# Antibody Fv variants against a HicB-like antitoxin

The target is a HicB-like antitoxin of toxin-antitoxin system domain-containing protein.

Target sequence: MQFNIIIEKDEDGWFVASVPALPGCHTQAQGMDDLLERIHEAIELYIDVQGVPSSDMVRSFVGVQIIDVETS

Starting Fv, with heavy (HC) and light (LC) chains each numbered sequentially: VH: EVKLEESGGGLVQPGGSMKLSCATSGFAFRIFDMDWVRQSPEKGLEWVAEIREKDYNYATYYAESVKGRFTISRDDSKRRVYLQMNTLRAEDTGIYYCTGIEFPIPGFQYWGQGTLVTVSA VL: DVVMTQTPLSLPVSLGNQASISCRSSQSVVGSLGNNFLHWYLQKPGQSPKLLIYKASNRASGVPDRFSGSGSGTDFTLKISRVEAEDLGVYFCSQTYQLPYTFGSGTKLEIK

The predicted pose of the binder on its target:
């Protein structure tokens, strides 16, 4: 089963990975290889405790887009 | 690197109040569930309270022995955790540690040095 | 609540010998995918607890390979293959499978 992950860098320089399909599933590391290993394990533990969220609608991943919006 | 520092402990009379603080640095605090664990000679290590991170709406949980008397809170912008302790009893005496859980390590990876709380007449 | 029972409560050992500590939970601490939510800590005199083993058998960062954990379900064991002076202190097991999280009463490892 595949999960999309979002990787960001926090203000202290740590890489943080989160899993949109699994709310609250995230981890951190100082290096990218370590992060990917850690998020894989974190997903497994998340499912072990909470299961996989079910959905009435299954959607295929297409992409991520950054859109700038002026708010003033 | 990773640092957790508890403060605010001391001597207090039964029925009194005290607020503990835990300052953290060196890790992504915002994604940790944060906990207080206390230690006494009589009861050993005892989990006290947990506050979950933002994606769980900061839900709080308490040991039965402290429910209604203690309140855990957190400030993500300051990277701090707090424990407000009211109606203190002698059995609340112990060393209070700040700690937390973040997968893939589902146990308490980081511990502060602890702050001593003494509840005595 | 999940009660964690450790044996022995005191374990005198000669340096260089093997030590073995048992932890038994009153109910299963295993998730649906087989992960054991059972962890071991060492508290040296005057220090806070430090994580040694998580998920029954995984050594935390910096923990020497003479420490090993085993077991599943309700019965768990921590082994130290060759005890050194720096290993002395109190060993705790704990579970984080369900709230309230609970700890064993501790096993004091001391020189025989």
């Amino acid at each position: 089963m595949q999960f999309n992950i979002i990787i960001e860098k926090d203000e202290d320089g740590w890489f943080v990975a989160s899993v949109p399909a699994l709310p609250g599933c995230h981890t951190q590391a100082q290096g990218m290889d370590d992060l990917l290993e850690r998020i894989h394990e974190a997903i497994e533990l998340y499912i072990d405790v909470q299961g996989v969220p079910s959905s009435d609608m299954v959607r295929s991943f297409v992409g991520v887009q950054i859109i700038d919006v002026e708010t003033s | 690197e990773v640092k957790l520092e508890e403060s605010g402990g001391g001597l207090v009379q039964p029925g009194g109040s005290m607020k503990l603080s835990c300052a953290t640095s060196g890790f992504a605090f915002r994604i940790f569930d944060m906990d207080w664990v206390r230690q006494s000679p009589e009861k050993g290590l005892e989990w006290v309270a947990e506050i979950r991170e933002k994606d769980y709406n900061y839900a709080t949980y308490y040991a039965e022995s402290v429910k209604g008397r203690f309140t855990i809170s957190r400030d993500d912008s300051k990277r701090r955790v707090y424990l407000q302790m009211n109606t203190l009893r002698a059995e609340d005496t112990g060393i209070y540690y700040c700690t937390g859980i973040e997968f893939p390590i589902p146990g308490f990876q980081y511990w502060g040095q602890g702050t001593l709380v003494t509840v005595s007449a | 609540d999940v009660v964690m029972t450790q044996t022995p409560l005191s374990l005198p050992v000669s340096l260089g010998n093997q030590a073995s500590i048992s932890c038994r939970s009153s109910q299963s601490v295993v998730g649906s995918l087989g992960n054991n939510f059972l962890h071991w800590y060492l508290q040296k005199p005057g220090q806070s607890p430090k994580l040694l083993i998580y998920k029954a058998s995984n050594r935390a960062s910096g923990v020497p390979d003479r420490f090993s954990g085993s077991g599943s379900g309700t019965d768990f064991t921590l082994k130290i293959s060759r005890v050194e002076a720096e290993d002395l202190g109190v060993y705790f097991c704990s579970q984080t499978y369900q709230l309230p999280y609970t700890f064993g009463s501790g096993t004091k490892l001391e020189i025989k």

All structures here are computed rather than measured, as is every judgment of whether a substitution strengthens, weakens or maintains binding.

## Mutant 1

HC Glu53Ser in CDR-H2 accompanies HC Glu102Val and Phe103Gln in CDR-H3. The starting Fv has no reliable placement on the target, so the old residues have no assignable partners. Predicted binding is about unchanged. The mutant's placement is also uncertain, and the starting design remains the current lead.

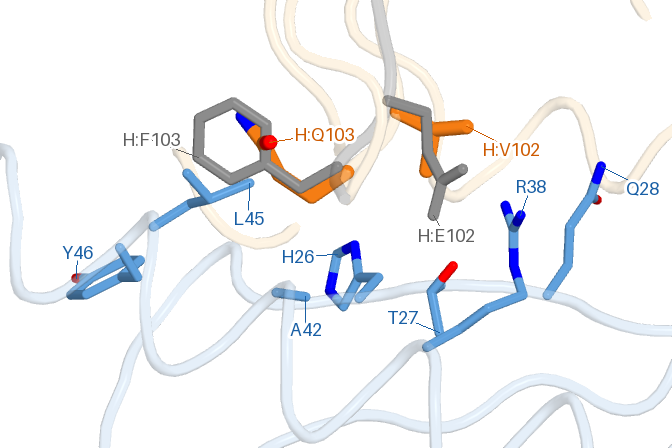
HC Phe103Gln and Glu102Val with target Thr27, Arg38 and Leu45; old side chains are gray, new ones orange and target residues blue. Only one of the repeated predictions is pictured each time, with dashes for its possible hydrogen bonds; the text goes by what most predictions agree on, which may be fewer bonds.

## Mutant 2

HC Arg30Asp and Ile31Gly in CDR-H1 join HC Glu102Tyr, again at positions without known partners. The set is computed to be unfavorable and is dropped. With neither complex reliably modelled, contacts cannot explain the difference.

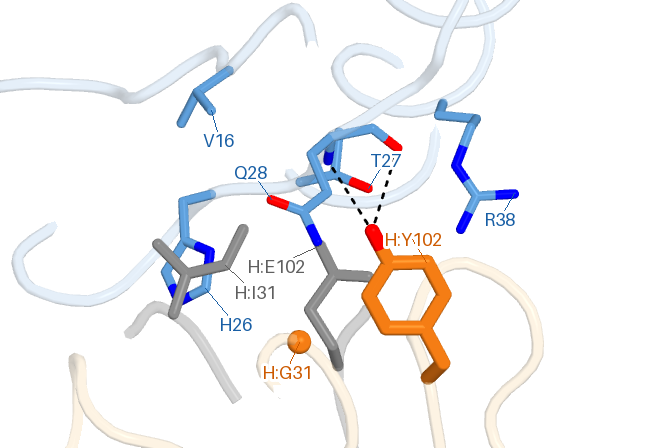
HC Glu102Tyr and Ile31Gly with target Val16, Thr27 and Arg38.

## Mutant 3

HC Tyr56Leu in CDR-H2, HC Pro104Leu in CDR-H3 and LC Leu33Arg in CDR-L1 replace residues whose contacts are likewise undefined. This mutant is predicted to bind better and becomes the current lead.

An interface now emerges. HC Leu56 rests against target loop residues Pro23 and Gly24, while HC Leu104 lies between target strand residue Thr27 and helix residues Arg38, Glu41 and Ala42. LC Arg33 meets target Ile47 and Asp48, hydrogen-bonding to the latter through its backbone. Leucine plausibly covers the nonpolar parts of the strand and helix better than proline, though no single substitution can be credited.

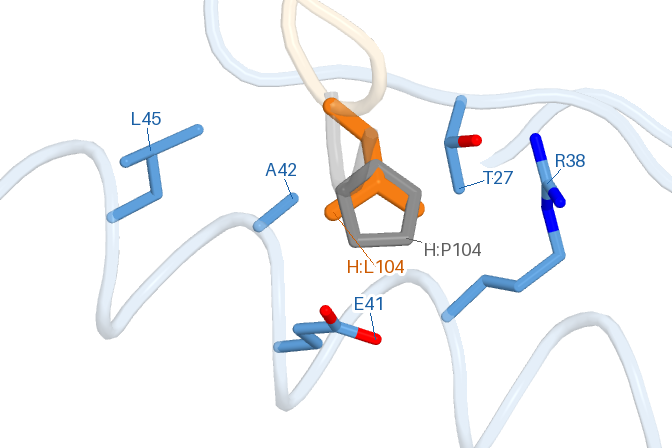
HC Pro104Leu with target Thr27, Arg38, Glu41 and Ala42.

## Mutant 4

HC Gly26Asp adds an acidic side chain to a CDR-H1 residue whose backbone hydrogen-bonds to target Trp14. The change is computed to be roughly neutral and is not kept.

HC Asp26 preserves that bond, adds a side-chain bond to the same tryptophan and makes a backbone bond to target Asp12. HC Phe32 and Tyr110 gain contact with target Gln28, but HC Ile31, HC Leu56 and LC Asn35 each give up an interaction. Gains and losses may simply cancel.

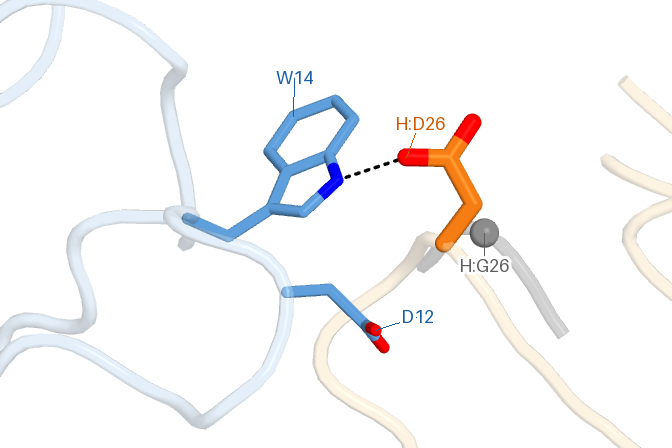
HC Gly26Asp beside target Asp12 and Trp14.

## Mutant 5

HC Arg30Lys alters a salt bridge to target Glu8. It comes with LC Gly34Tyr in CDR-L1 and LC Lys55His in CDR-L2, where the old residues only graze target Asp48 and Leu45, respectively. The mutant is predicted to bind about as well as the current lead, which stays.

None of the new residues holds a lasting contact. HC Tyr110 gains a hydrogen bond to target Gln28, while several contacts elsewhere lapse. The bridge to target Glu8 therefore seems dispensable in this background.

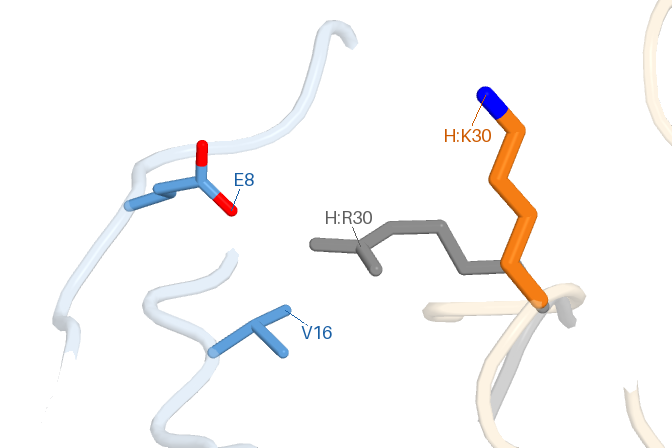
HC Arg30Lys near target Glu8 and Val16.

## Mutant 6

HC Glu102His replaces a residue that hydrogen-bonds to target Thr27 and forms a salt bridge with target Arg38. LC Ser32Asp and Asn35Trp replace hydrogen-bond partners of target Asp48, the asparagine also touching target Leu45. Together they are computed to be unfavorable and are discarded.

The complex can no longer be placed reliably. Any of the three could be responsible: histidine removes the negative charge facing the target arginine, aspartate may repel target Asp48, and tryptophan may crowd the helix.

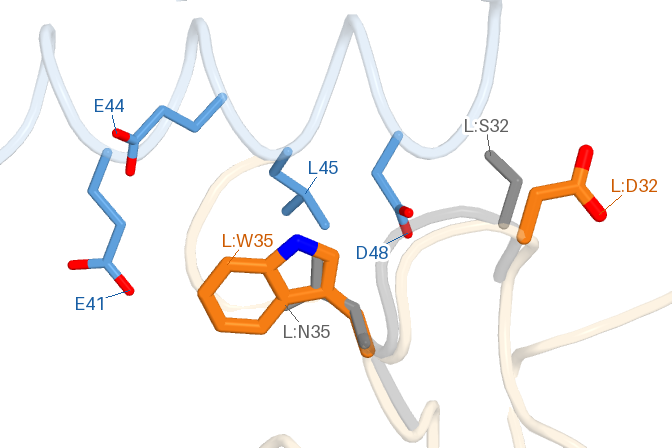
LC Asn35Trp and Ser32Asp with target Leu45 and Asp48.

## Mutant 7

HC Phe32Trp enlarges a CDR-H1 residue that brushes target Gln28. HC Asp55Ser shortens a CDR-H2 residue that touches target Pro23 and His26 and bonds to the backbone of target Gly24. LC Ala60Leu, in CDR-L2, changes a position with no persistent contact. Predicted binding improves, and all three enter the current lead.

HC Trp32 hydrogen-bonds to target Gln28, something phenylalanine's ring cannot do. HC Ser55 keeps the backbone bond and adds one to target His26, while removing a negative charge near an acidic protein. LC Leu60 remains uninvolved, and the CDR-L1 bonds to target Asp48 rearrange. The HC changes are the likelier contributors, but neither is isolated.

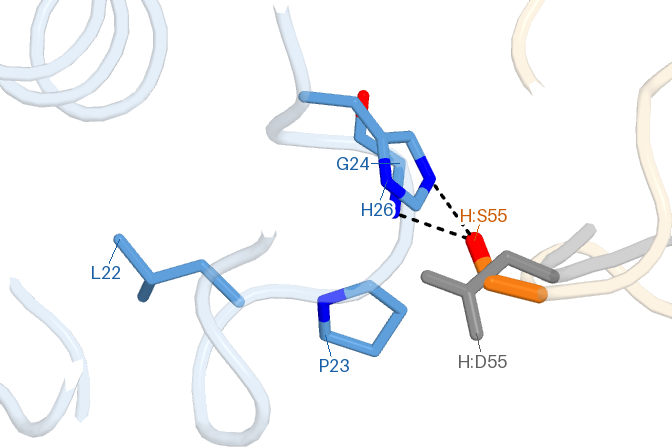
HC Asp55Ser with target Pro23, Gly24 and His26.

## Mutant 8

LC Gly31Tyr places an aromatic ring at a CDR-L1 position that scarcely reaches target Asp48. The substitution is computed to be favorable and is carried forward in the current lead.

LC Tyr31 lies against target Asp48 and Val49, probably covering helix surface that glycine leaves exposed. LC Ser32 gains a side-chain bond to the aspartate's side chain, although it and LC Gly34 lose bonds involving backbone atoms. As the only substitution, the tyrosine accounts for the predicted gain, whether through packing or by adjusting the loop.

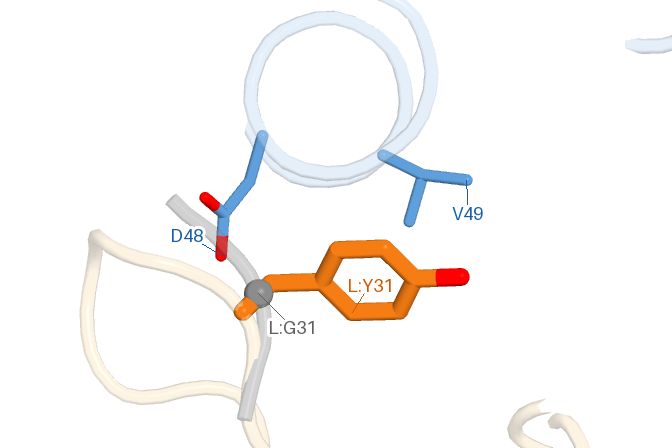
LC Gly31Tyr against target Asp48 and Val49.

## Mutant 9

HC Ala28Gly trims a CDR-H1 residue that touches target Gln28 and bonds to it through the backbone. HC Leu56Tyr restores the original residue beside target Pro23 and Gly24, and LC Gly34Asn alters a marginal contact with target Asp48. The mutant is predicted to bind far worse and is set aside.

HC Gly28 keeps the bond without the packing, HC Tyr56 reaches only target Gly24, and LC Asn34 stays marginal. The bridge from HC Arg30 to target Glu8 and the bond from HC Ser55 to target His26 also disappear. Poorer fit in both HC loops is a plausible cause.

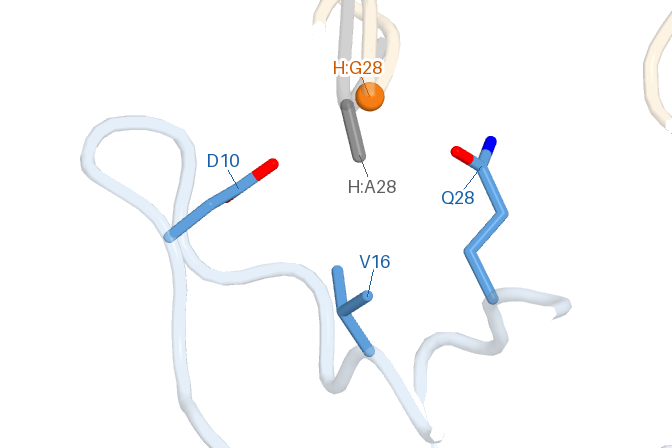
HC Ala28Gly with target Asp10, Val16 and Gln28.

## Mutant 10

HC Arg30Lys revisits the bridge to target Glu8, now with HC Ile31Leu and Phe103Leu. The isoleucine sits on target Val16, His26 and Thr27; the phenylalanine on target Cys25, Ala42, Leu45 and Tyr46. This combination is computed to be strongly unfavorable, leaving the current lead in place.

HC Lys30 pairs with target Glu11 instead. Both leucines keep their predecessors' partners, and HC Leu31 adds target Gln28. However, HC Gly26, Trp32 and Ser55 lose hydrogen bonds to the target strands. Since lysine was tolerated in mutant 5, the leucines are the stronger suspects, perhaps because they fill the same sites with less suitable shapes.

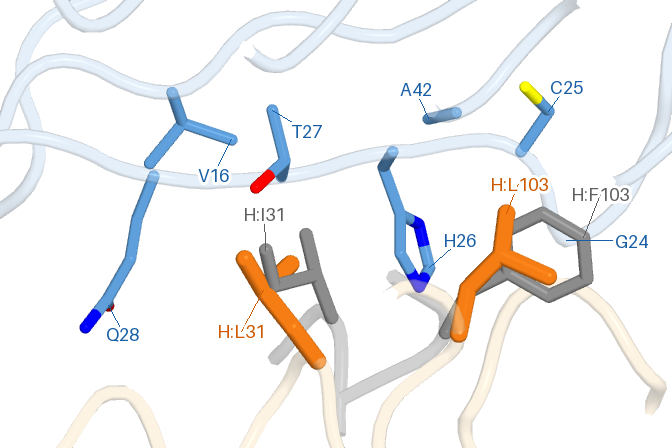
HC Phe103Leu and Ile31Leu with target Val16, Cys25, His26 and Ala42.

## Mutant 11

HC Glu102Ser shortens the residue linking target Thr27, Gln28 and Arg38. HC Phe103Tyr adds a hydroxyl to the ring between target Cys25 and the helix, and LC Phe37Tyr does likewise in CDR-L1, against target Leu45 and Val49. Predicted binding falls, so none is kept.

HC Ser102 makes no sustained contact, and HC Leu104 loses target Thr27. HC Tyr103 trades target Cys25 for Gly24 and bonds to the backbone of target Tyr46, while LC Tyr37 keeps its partners. Losing the glutamate's salt bridge and hydrogen bonds is the most evident explanation, though it is not tested alone.

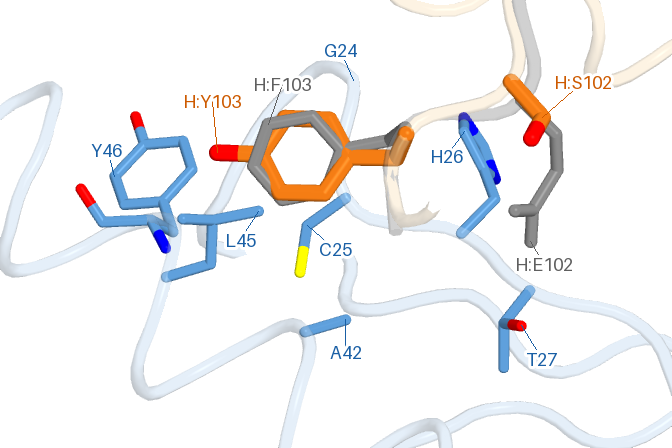
HC Phe103Tyr and Glu102Ser with target Gly24, Cys25, Thr27 and Tyr46.

## Mutant 12

LC Tyr31Leu, Arg33His and Phe37Tyr all alter CDR-L1. The old tyrosine covers target Asp48 and Val49, the arginine touches and backbone-bonds to target Asp48, and the phenylalanine meets target Leu45 and Val49. The mutant is predicted to bind worse and is not adopted.

LC Leu31 retains only the valine, LC His33 touches the aspartate without bonding, and LC Tyr37 makes only faint contact. LC Ser32 and Asn35 lose interactions too, suggesting that the whole loop loosens. LC Tyr37 packed normally in mutant 11, so its retreat may reflect its altered neighbors.

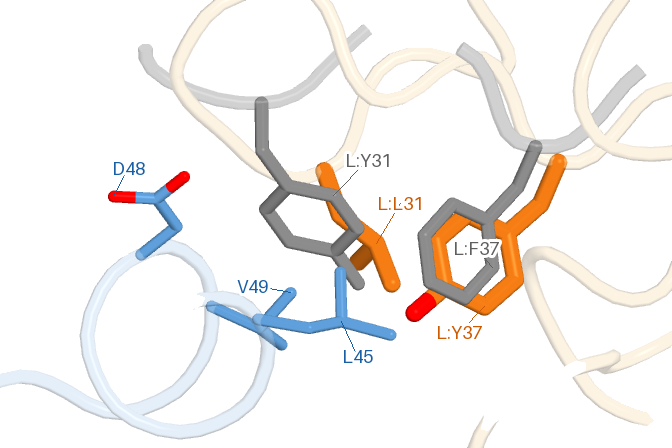
LC Tyr31Leu and Phe37Tyr with target Leu45, Asp48 and Val49.

## Mutant 13

HC Gly26Ser adds a small polar side chain where the backbone bonds to target Trp14. It is computed to be unfavorable, and glycine stays.

HC Ser26 has no stable partner. HC Phe27 gains target Asp10, but HC Ala28 and Trp32 lose their bonds to target Gln28, and framework HC Arg79 loses its bridge to target Asp12. CDR-H1 appears to shift. Aspartate was tolerated here in an earlier lead, so the problem is probably these lost bonds rather than a strict need for glycine.

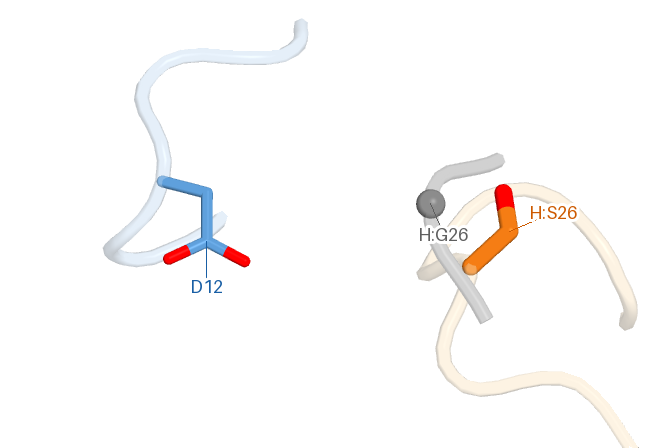
HC Gly26Ser near target Asp12.

## Mutant 14

HC Gly26Pro changes the same Trp14-facing position, while HC Glu53Leu replaces a hydrogen-bond partner of target His26. HC Leu104Arg introduces charge among target Thr27, Arg38, Glu41 and Ala42. A large drop in binding is predicted, and the current lead stands.

HC Pro26 keeps the backbone bond and touches target Asp12. HC Leu53 still meets target His26, but neither it nor HC Ser55 bonds to it. HC Arg104 bridges to target Glu41 yet sits close to the positive target Arg38, which loses its bridge to HC Glu102. Repulsion and lost polar pairing likely outweigh the new bridge.

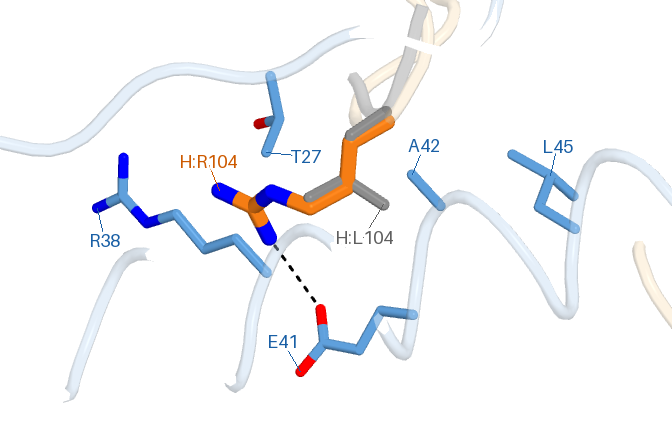
HC Leu104Arg with target Thr27, Arg38, Glu41 and Ala42.

## Mutant 15

HC Leu56His puts a polar ring where leucine rests on target Pro23 and Gly24. The mutant is predicted to bind worse, so leucine is retained.

HC His56 only skims the loop, and HC Ser55 loses its bond to target His26, as it did with tyrosine here in mutant 9. An aliphatic side chain seems to fit this loop better than either ring, and may help position the neighboring serine.

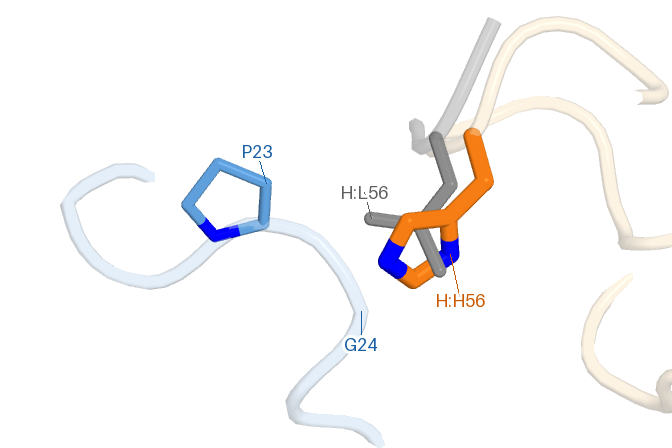
HC Leu56His beside target Pro23 and Gly24.

## Mutant 16

HC Ile31Asn makes the contact with target Val16, His26 and Thr27 polar. LC Tyr31Asp replaces the ring over target Asp48 and Val49, and LC Arg33Tyr removes a positive charge beside that aspartate. The set is computed to be highly unfavorable and is dropped.

No dependable binding mode remains. Lost nonpolar packing on both chains, together with repulsion near target Asp48, could explain this, but the effects cannot be separated.

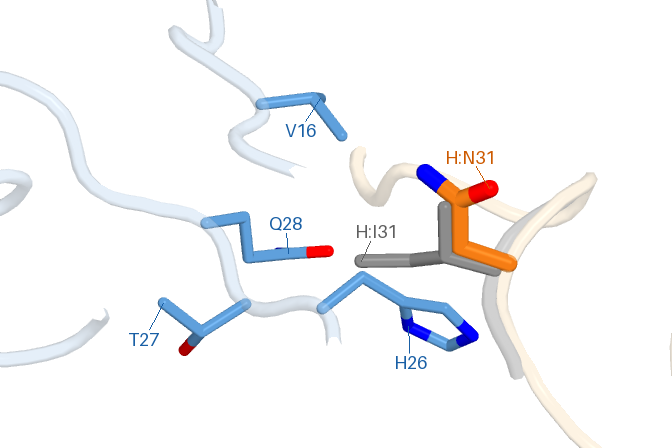
HC Ile31Asn with target Val16, His26, Thr27 and Gln28.

## What the predictions favor

Mutant 8 is the best design overall, predicted to bind far better than the start and with a confidently modelled interface. It carries HC Phe32Trp, Asp55Ser, Tyr56Leu and Pro104Leu, plus LC Gly31Tyr, Leu33Arg and Ala60Leu.

Final sequence: VH: EVKLEESGGGLVQPGGSMKLSCATSGFAFRIWDMDWVRQSPEKGLEWVAEIREKSLNYATYYAESVKGRFTISRDDSKRRVYLQMNTLRAEDTGIYYCTGIEFLIPGFQYWGQGTLVTVSA VL: DVVMTQTPLSLPVSLGNQASISCRSSQSVVYSRGNNFLHWYLQKPGQSPKLLIYKASNRLSGVPDRFSGSGSGTDFTLKISRVEAEDLGVYFCSQTYQLPYTFGSGTKLEIK

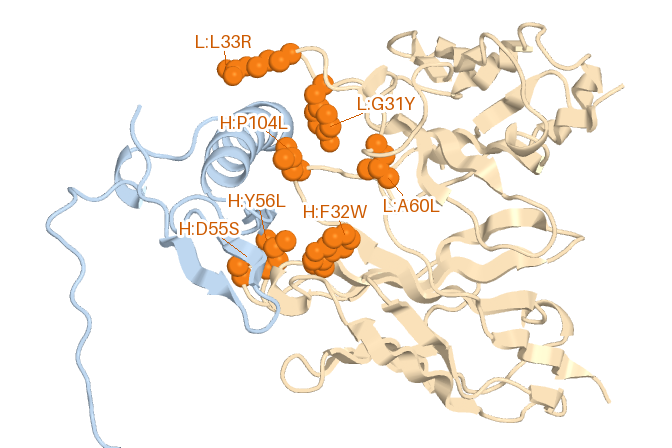
The whole final complex, with the target pale blue, the binder pale orange and side chains that differ from the start as orange spheres.

Between the target's strand and helix, the predictions favor a CDR-H3 with acidic HC Glu102 facing target Arg38, followed by nonpolar HC Phe103 and Leu104. Along the strands, they favor branched HC Ile31 for packing, HC Gly26, Ala28 and Trp32 for bonds to target Trp14 and Gln28, and polar HC Glu53 and Ser55 at target His26. Aliphatic HC Leu56 suits the adjoining loop, and HC Arg30 and Arg79 complement the acidic target residues Glu8, Glu11 and Asp12.

On the helix, aromatic LC Tyr31 and Phe37 cover target Val49 and its surroundings, while LC Ser32, Arg33 and Asn35 hydrogen-bond to target Asp48. Single substitutions support LC Tyr31, HC Leu56 over histidine and HC Gly26 over serine; the other preferences rest on grouped changes and modelled contacts.

The predictions argue against positive charge near target Arg38, negative charge near target Asp48, rings at HC position 56, and changes that cost the hydrogen bonds to target His26 and Gln28.